# Shaping a nanobody against the ribosomal silencing factor RsfS

The nanobody covered a mixed surface on RsfS from an unclassified Planctomycetota bacterium: aromatic and aliphatic side chains from strands, helices and loops, interspersed with charged residues. The structures and binding effects described here, however reasonable they look, were computed rather than measured.

Target sequence: MTPRQLALLAAEVCDEKKAKEIIVLDVRKITTISDYFIVCSTTNERQARAIAEGMRMRMKELGRREMGVEGIEDARWVLQDFGDIVLHIFHESQREFYDIEGLWADAKQVRWKKASKKS

Starting nanobody: QVQLVESGGGLVQAGGSLRLSCAASGSTSGINSMGWYRQAPGKQRELVAAINRYGRTKYADSVKGRFTLSRDNAKNTVYLQMNSLKPEDTAVYYCNVKSYVFYWGQGTQVTVSS

This is the structural model for those sequences.
């Protein structure tokens, strides 16, 4: 599974958990840390934990290791690092404070919603 | 890579003041926010204060009105002015920088005696 395919899977996990404002960013020309960032917003800590756990389980099924997780305790900005991709989960009240779209405005957005029709 | 240098901790009597400092160096162009977390023995690490790249700040309810976070953008340095300190403020204080990943300082002990 390519890094791009992993990013689309992460967006699907966020969508299944009812996250809002889901975007996929191609950061390969911006940083060497990862290939893609997936960003979403949540309304509560339980939702953020459900997304992070769901993503960990999906990656484990693919034989991929979670390399790190930050911020899960208060769920304001959760960073879940899988190497090729990084999942960013924001409480909706914090999304504007950090202004991730502005910070990474030079990154190309990747369309992901057409994959959600597959069942 | 971001490197963090913290200073300013120590022992102080209740009602006293301390000023913490954290300087970031290295690959600082991607820094989104800087701030401070703290961890008391037996407790989870909690946010104390953060400042975003636009200079807007936020504080934990327990420190609002007593602590002031400021940033010198030219030096990539944040300062935490801690006034009216209480024994409950006793903790290890960690500088935190959020960029493409999170970076943490080594921690500095703050002890507030009654």
């Amino acid at each position: 599974m390519t890094p791009r395919q992993l990013a689309l899977l992460a967006a699907e996990v966020c969508d299944e958990k009812k996250a809002k404002e889901i975007i996929v960013l191609d950061v390969r020309k911006i940083t060497t840390i990862s290939d893609y960032f997936i960003v979403c917003s949540t309304t509560n800590e339980r939702q953020a934990r459900a997304i992070a756990e769901g993503m960990r389980m999906r990656m484990k099924e693919l034989g991929r290791r979670e390399m790190g997780v930050e911020g899960i305790e208060d769920a304001r900005w959760v960073l879940q690092d899988f190497g090729d991709i990084v999942l960013h989960i924001f409480h909706e009240s914090q999304r504007e404070f950090y202004d991730i779209e502005g910070l990474w405005a030079d990154a190309k957005q990747v369309r992901w919603k057409k994959a959600s029709k597959k069942s | 890579q971001v490197q963090l240098v913290e200073s300013g901790g120590g022992l102080v009597q209740a009602g006293g003041s301390l000023r913490l400092s954290c300087a970031a160096s290295g690959s600082t162009s991607g820094i989104n926010s800087m701030g401070w977390y703290r961890q008391a023995p037996g407790k989870q690490r909690e946010l104390v204060a953060a400042i975003n790249r636009y200079g807007r700040t936020k504080y934990a309810d327990s420190v609002k009105g007593r602590f002031t976070l400021s940033r010198d953008n030219a030096k990539n340095t944040v300062y935490l002015q801690m006034n009216s300190l209480k024994p409950e403020d006793t903790a290890v204080y960690y500088c935190n920088v959020k960029s493409y990943v999170f970076y943490w300082g080594q921690g500095t002990q703050v002890t507030v005696s009654s």

Residues are numbered sequentially along each chain, not by an antibody scheme. At the outset, the binder's CDR1 lay against target Trp77, Tyr98 and Leu103, while CDR2 covered target Phe97 and Asp99. CDR3 stretched from the target's Trp77 strand to a hydrophobic patch around Ile33 and Phe37. Each variant was built on the current lead, initially the starting nanobody, and compared with it.

## CDR2 and CDR3 across the hydrophobic face

K98P was predicted to destabilize the complex severely. The binder's Lys98, in CDR3, had rested against target Trp77 and Tyr98, and with proline no reliable pose emerged. Proline lacks lysine's reach and constrains the backbone, and either could have mattered.

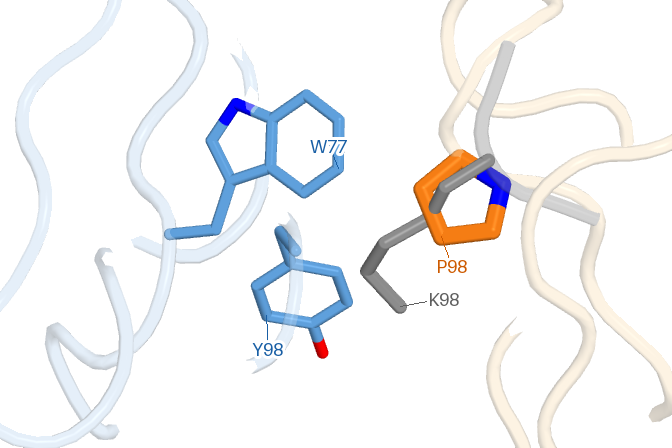
K98P, laid onto the earlier design's pose, near target Trp77 and Tyr98, with the old side chain gray, the new one orange and target residues blue. Dashes in these pictures mark polar contacts in a single prediction; the text counts only contacts that most of the models share.

R53F performed about as well as the current lead in silico and was not kept. In CDR2, Arg53 had formed a salt bridge with target Asp99 and hydrogen bonds to the target backbone at Tyr98 and Asp99. Phenylalanine retained only the packing against target Leu103, suggesting that those polar contacts added little net benefit.

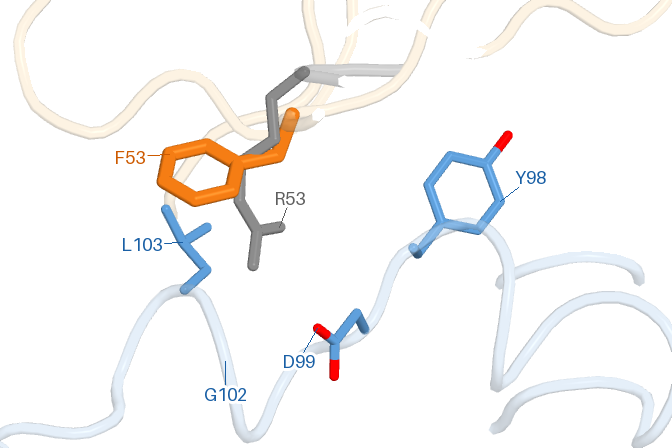
R53F beside target Tyr98, Asp99, Gly102 and Leu103.

N52F was far less likely to bind, by the model. The binder's Asn52, also in CDR2, had lain against target Phe97 and hydrogen-bonded to its backbone. The variant had no dependable pose, plausibly because a bulky ring could neither fit there nor supply that bond.

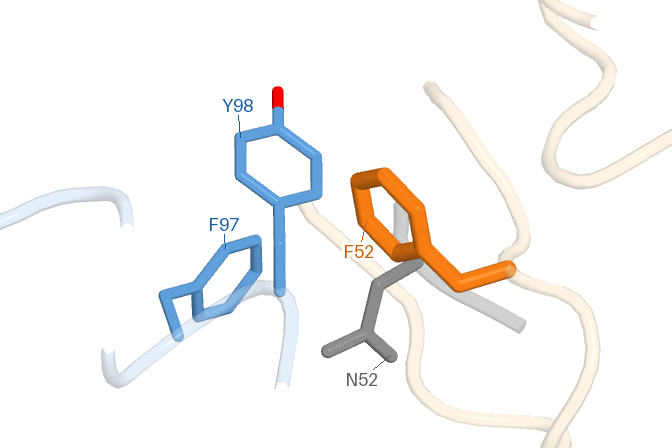
N52F next to target Phe97 and Tyr98.

Y100M left predicted stability essentially unchanged and was set aside. The CDR3 residue Tyr100 had touched target Ile30, Thr31, Ile33, Phe37 and Trp104. Methionine kept all but Ile33, so this patch apparently did not require an aromatic partner.

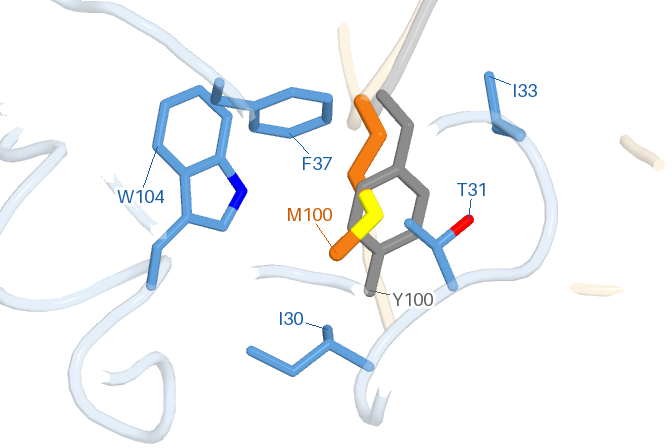
Y100M among target Ile30, Thr31, Ile33, Phe37 and Trp104.

## Around target Arg76 and Trp77

K58D was predicted to stabilize the complex and became the current lead. The binder's Lys58, in CDR2, had hydrogen-bonded to target Gln94 but sat near the positive charge of target Arg76. Aspartate gave up the hydrogen bond, still packed against target Phe97, and formed a salt bridge with Arg76. Turning repulsion into attraction was the likely source of the gain.

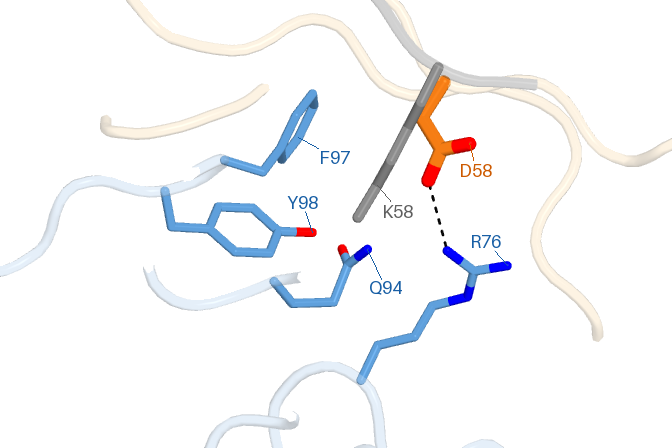
K58D with target Arg76, Gln94, Phe97 and Tyr98.

F102T underperformed badly in silico. In CDR3, Phe102 had spread across target Glu70, Trp77 and Leu79, and the threonine variant could not be placed with confidence. A small, branched side chain probably left too much of this surface uncovered.

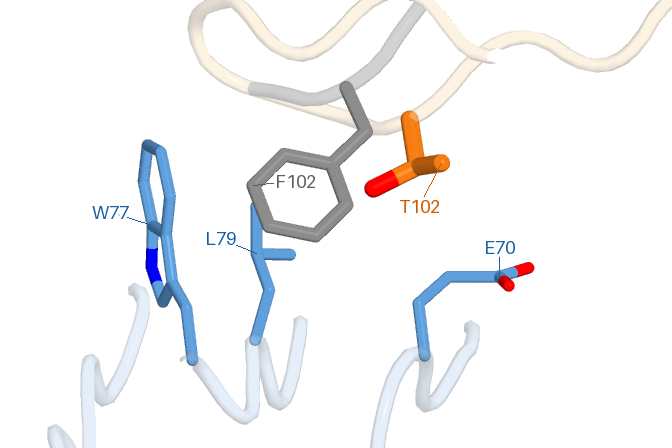
F102T facing target Glu70, Trp77 and Leu79.

K98R made the nanobody less likely to bind, by the model. Arginine preserved the positive charge and the contact with target Trp77, but lost the one with target Tyr98. Its broad, flat tip may have fitted these rings less well than lysine's slender chain.

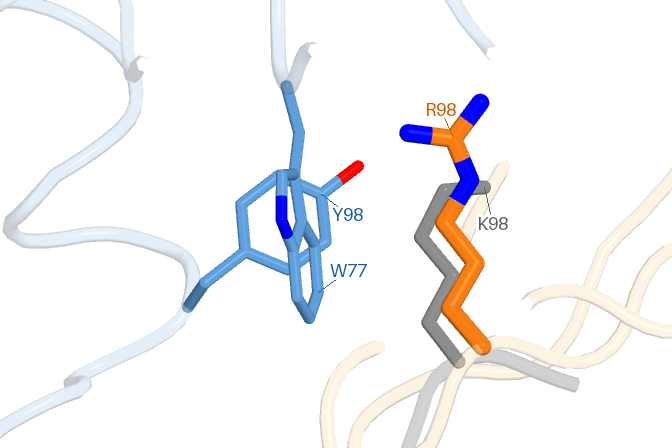
K98R near target Trp77 and Tyr98.

For K98L, the prediction was a strongly destabilized complex, with no trustworthy pose. Leucine might seem a natural partner for target Trp77 and Tyr98, but it is shorter than lysine, branched and uncharged. Together, the proline, arginine and leucine results suggested that this site favored a long, narrow, positive side chain.

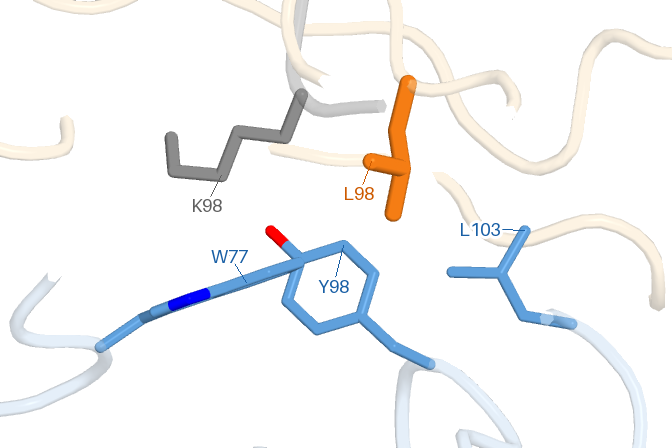
K98L alongside target Trp77, Tyr98 and Leu103.

## The CDR loops and their margins

Y103A was about as likely to bind as the current lead, by the model, and was not adopted. Neither tyrosine nor alanine at this CDR3 position made a persistent target contact, although the neighboring binder residue Phe102 lay in the interface.

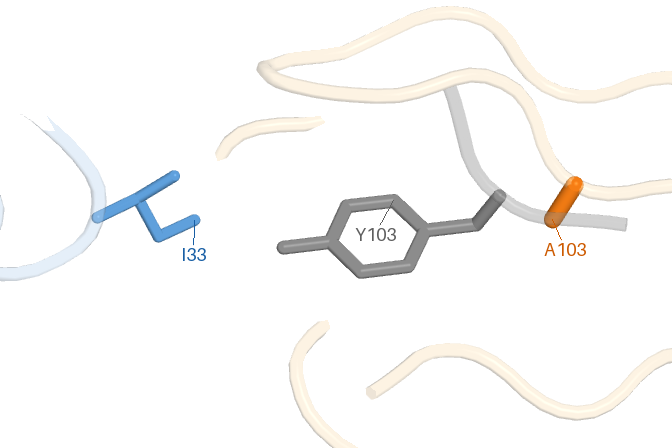
Y103A, with target Ile33 drawn.

R53Y likewise matched the current lead in silico without replacing it. Like phenylalanine, tyrosine lost the salt bridge to target Asp99 and stayed against target Leu103. Binder position 53 thus seemed to tolerate either arginine or a ring.

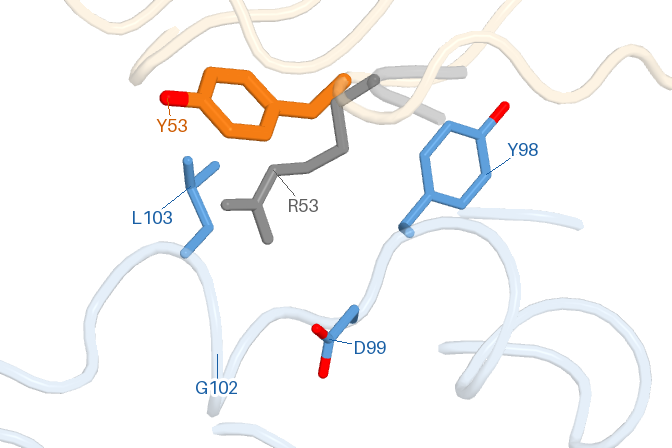
R53Y near target Tyr98, Asp99, Gly102 and Leu103.

N32Q was predicted to destabilize the complex. In CDR1, Asn32 had packed against target Tyr98 and Leu103 and hydrogen-bonded to the Tyr98 backbone. Glutamine kept only Leu103, and the binder's Tyr100 also lost touch with target Trp104. One extra methylene probably pushed the amide out of register and disturbed nearby packing.

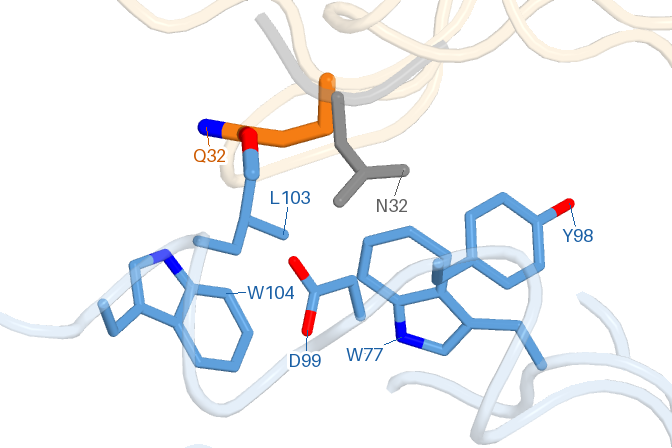
N32Q amid target Trp77, Tyr98, Asp99, Leu103 and Trp104.

With F102D, binding became much less likely, by the model, and no convincing pose was found. Aspartate removed the ring that had covered target Trp77 and Leu79, and would have brought a negative charge near target Glu70. Since neutral threonine had fared similarly, losing the ring may have been enough.

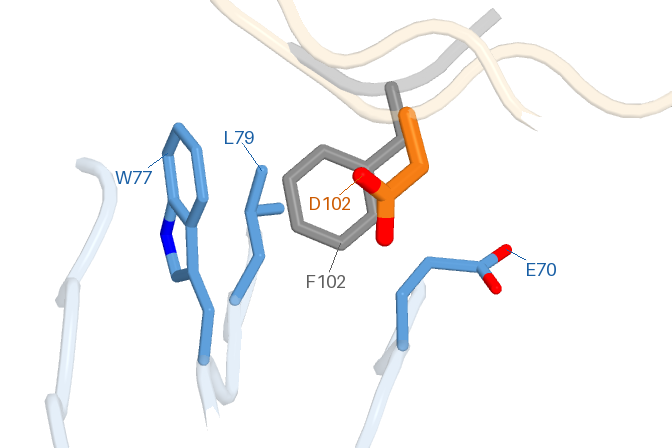
F102D opposite target Glu70, Trp77 and Leu79.

## Target Trp104 and the wider interface

G30Y+R53F+R56Q outperformed the current lead by a wide margin in silico, and all three changes were carried forward. In CDR1, Gly30 had only grazed target Leu103, whereas tyrosine packed against target Ile30, Leu103 and Trp104. The binder's Phe53 traded the salt bridge for packing against target Asp99 and Gly102 while keeping Leu103. Its Gln56, like the arginine before it, merely brushed target Phe97.

The new hydrophobic cover from Tyr30 was an appealing explanation, since R53F alone had made no difference earlier. However, no variant isolated G30Y or R56Q, so the credit belonged to the combination.

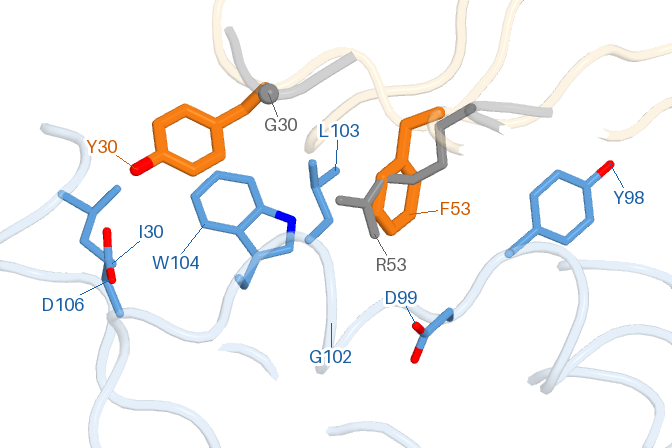
G30Y and R53F with target Ile30, Tyr98, Asp99, Gly102, Leu103, Trp104 and Asp106.

Y100R was more likely to bind, by the model, and took over as the current lead. The binder's Tyr100 had by then been resting on target Ile33, Phe37 and Trp104. Arginine kept Ile33, gave up both aromatic contacts and reached target Asp81 to form a salt bridge. That charge pairing, unavailable to tyrosine or methionine, apparently outweighed the lost packing.

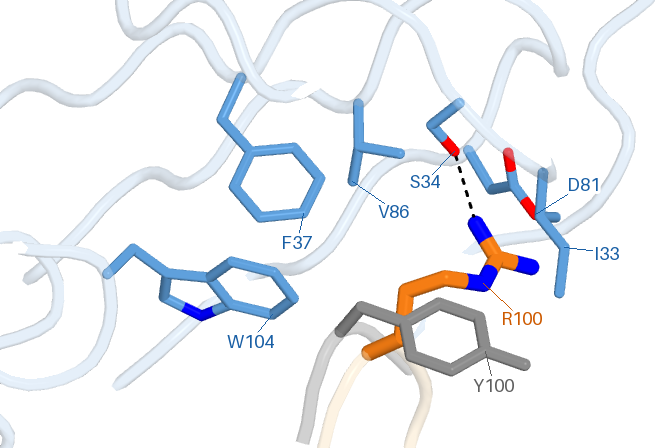
Y100R among target Ile33, Ser34, Phe37, Asp81, Val86 and Trp104.

N32D+D58E+F102Y was predicted to destabilize the complex greatly. The binder's Asp32 kept its packing but lost the hydrogen bond to the target Tyr98 backbone. Its Glu58 retained the contacts with target Arg76 and Phe97 and added a hydrogen bond to target Gln94. Its Tyr102 preserved the ring's contacts and gained a hydrogen bond to the target Trp77 backbone.

Extra hydrogen bonds therefore did not guarantee a better prediction. Aspartate cannot donate a hydrogen bond as asparagine can, and N32Q had lost the same bond, which made position 32 a suspect. Still, the three effects could not be separated.

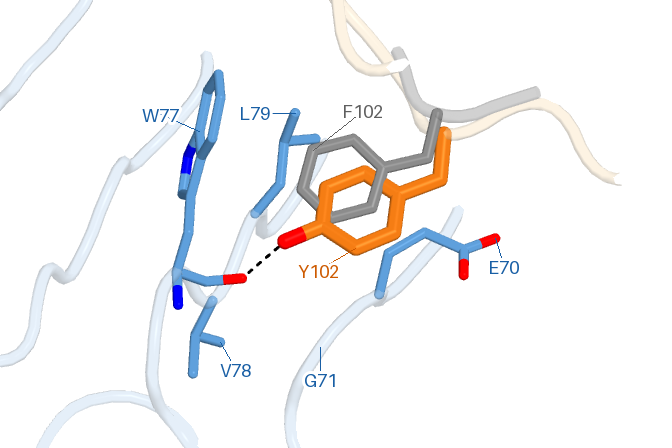
F102Y beside target Glu70, Gly71, Trp77, Val78 and Leu79.

In silico, Y30W+Y54W+T57I underperformed the current lead heavily. The binder's Trp30 still met target Ile30 and Trp104 but no longer Leu103. In CDR2, Trp54 kept tyrosine's packing and hydrogen bond with target Asp99, and Ile57 scarcely reached target Phe97, just as threonine had. The binder's Phe53, though unchanged, lost contact with target Asp99 and Gly102. The larger rings may have crowded the loops, but no single change could be blamed.

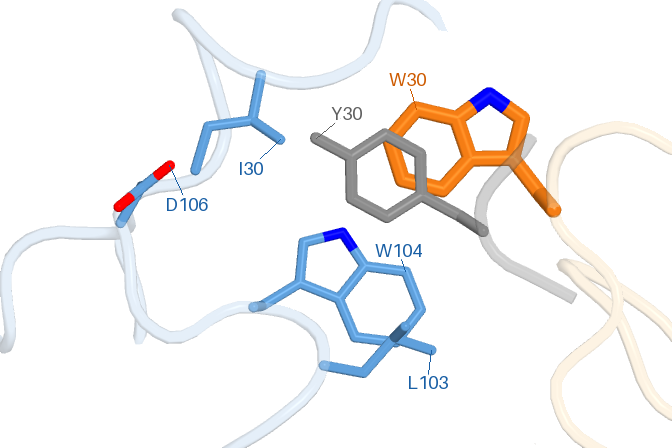
Y30W near target Ile30, Leu103, Trp104 and Asp106.

## What the RsfS surface asks of a binder

The best design overall carried G30Y+R53F+R56Q+K58D+Y100R. It far outperformed the starting nanobody in silico, and its interface was predicted with confidence.

Final nanobody: QVQLVESGGGLVQAGGSLRLSCAASGSTSYINSMGWYRQAPGKQRELVAAINFYGQTDYADSVKGRFTLSRDNAKNTVYLQMNSLKPEDTAVYYCNVKSRVFYWGQGTQVTVSS

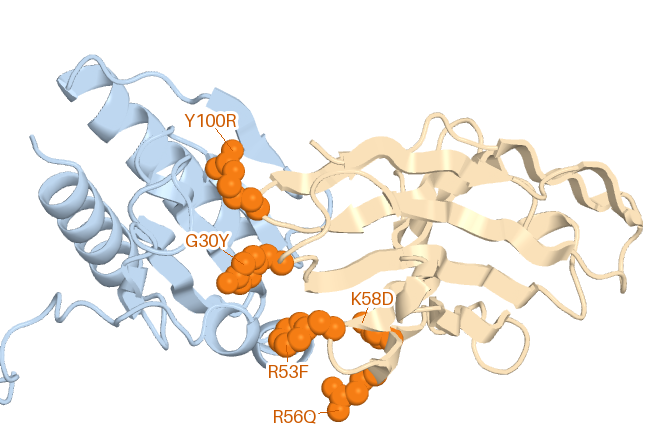
The final complex, with the target pale blue, the binder pale orange and side chains that differ from the start as orange spheres.

The predictions favored a closely fitted core. Binder Asn32 and Asn52 supplied short amides that bonded to the target backbone at Tyr98 and Phe97. Binder Lys98 laid a slender, positive chain against target Trp77 and Tyr98, and binder Phe102 covered target Trp77 and Leu79 with its ring.

Around that core, they favored complementary charges: binder Asp58 facing target Arg76, and binder Arg100 reaching target Asp81. As part of a combination, they also favored binder Tyr30 and Phe53 over the surface around target Leu103. Binder positions 53 and 103 were tolerant of the single changes tried.

In the binder, the predictions argued against bulk at 52, a longer amide at 32, small polar residues at 102, proline, leucine or arginine at 98, and a positive charge beside target Arg76.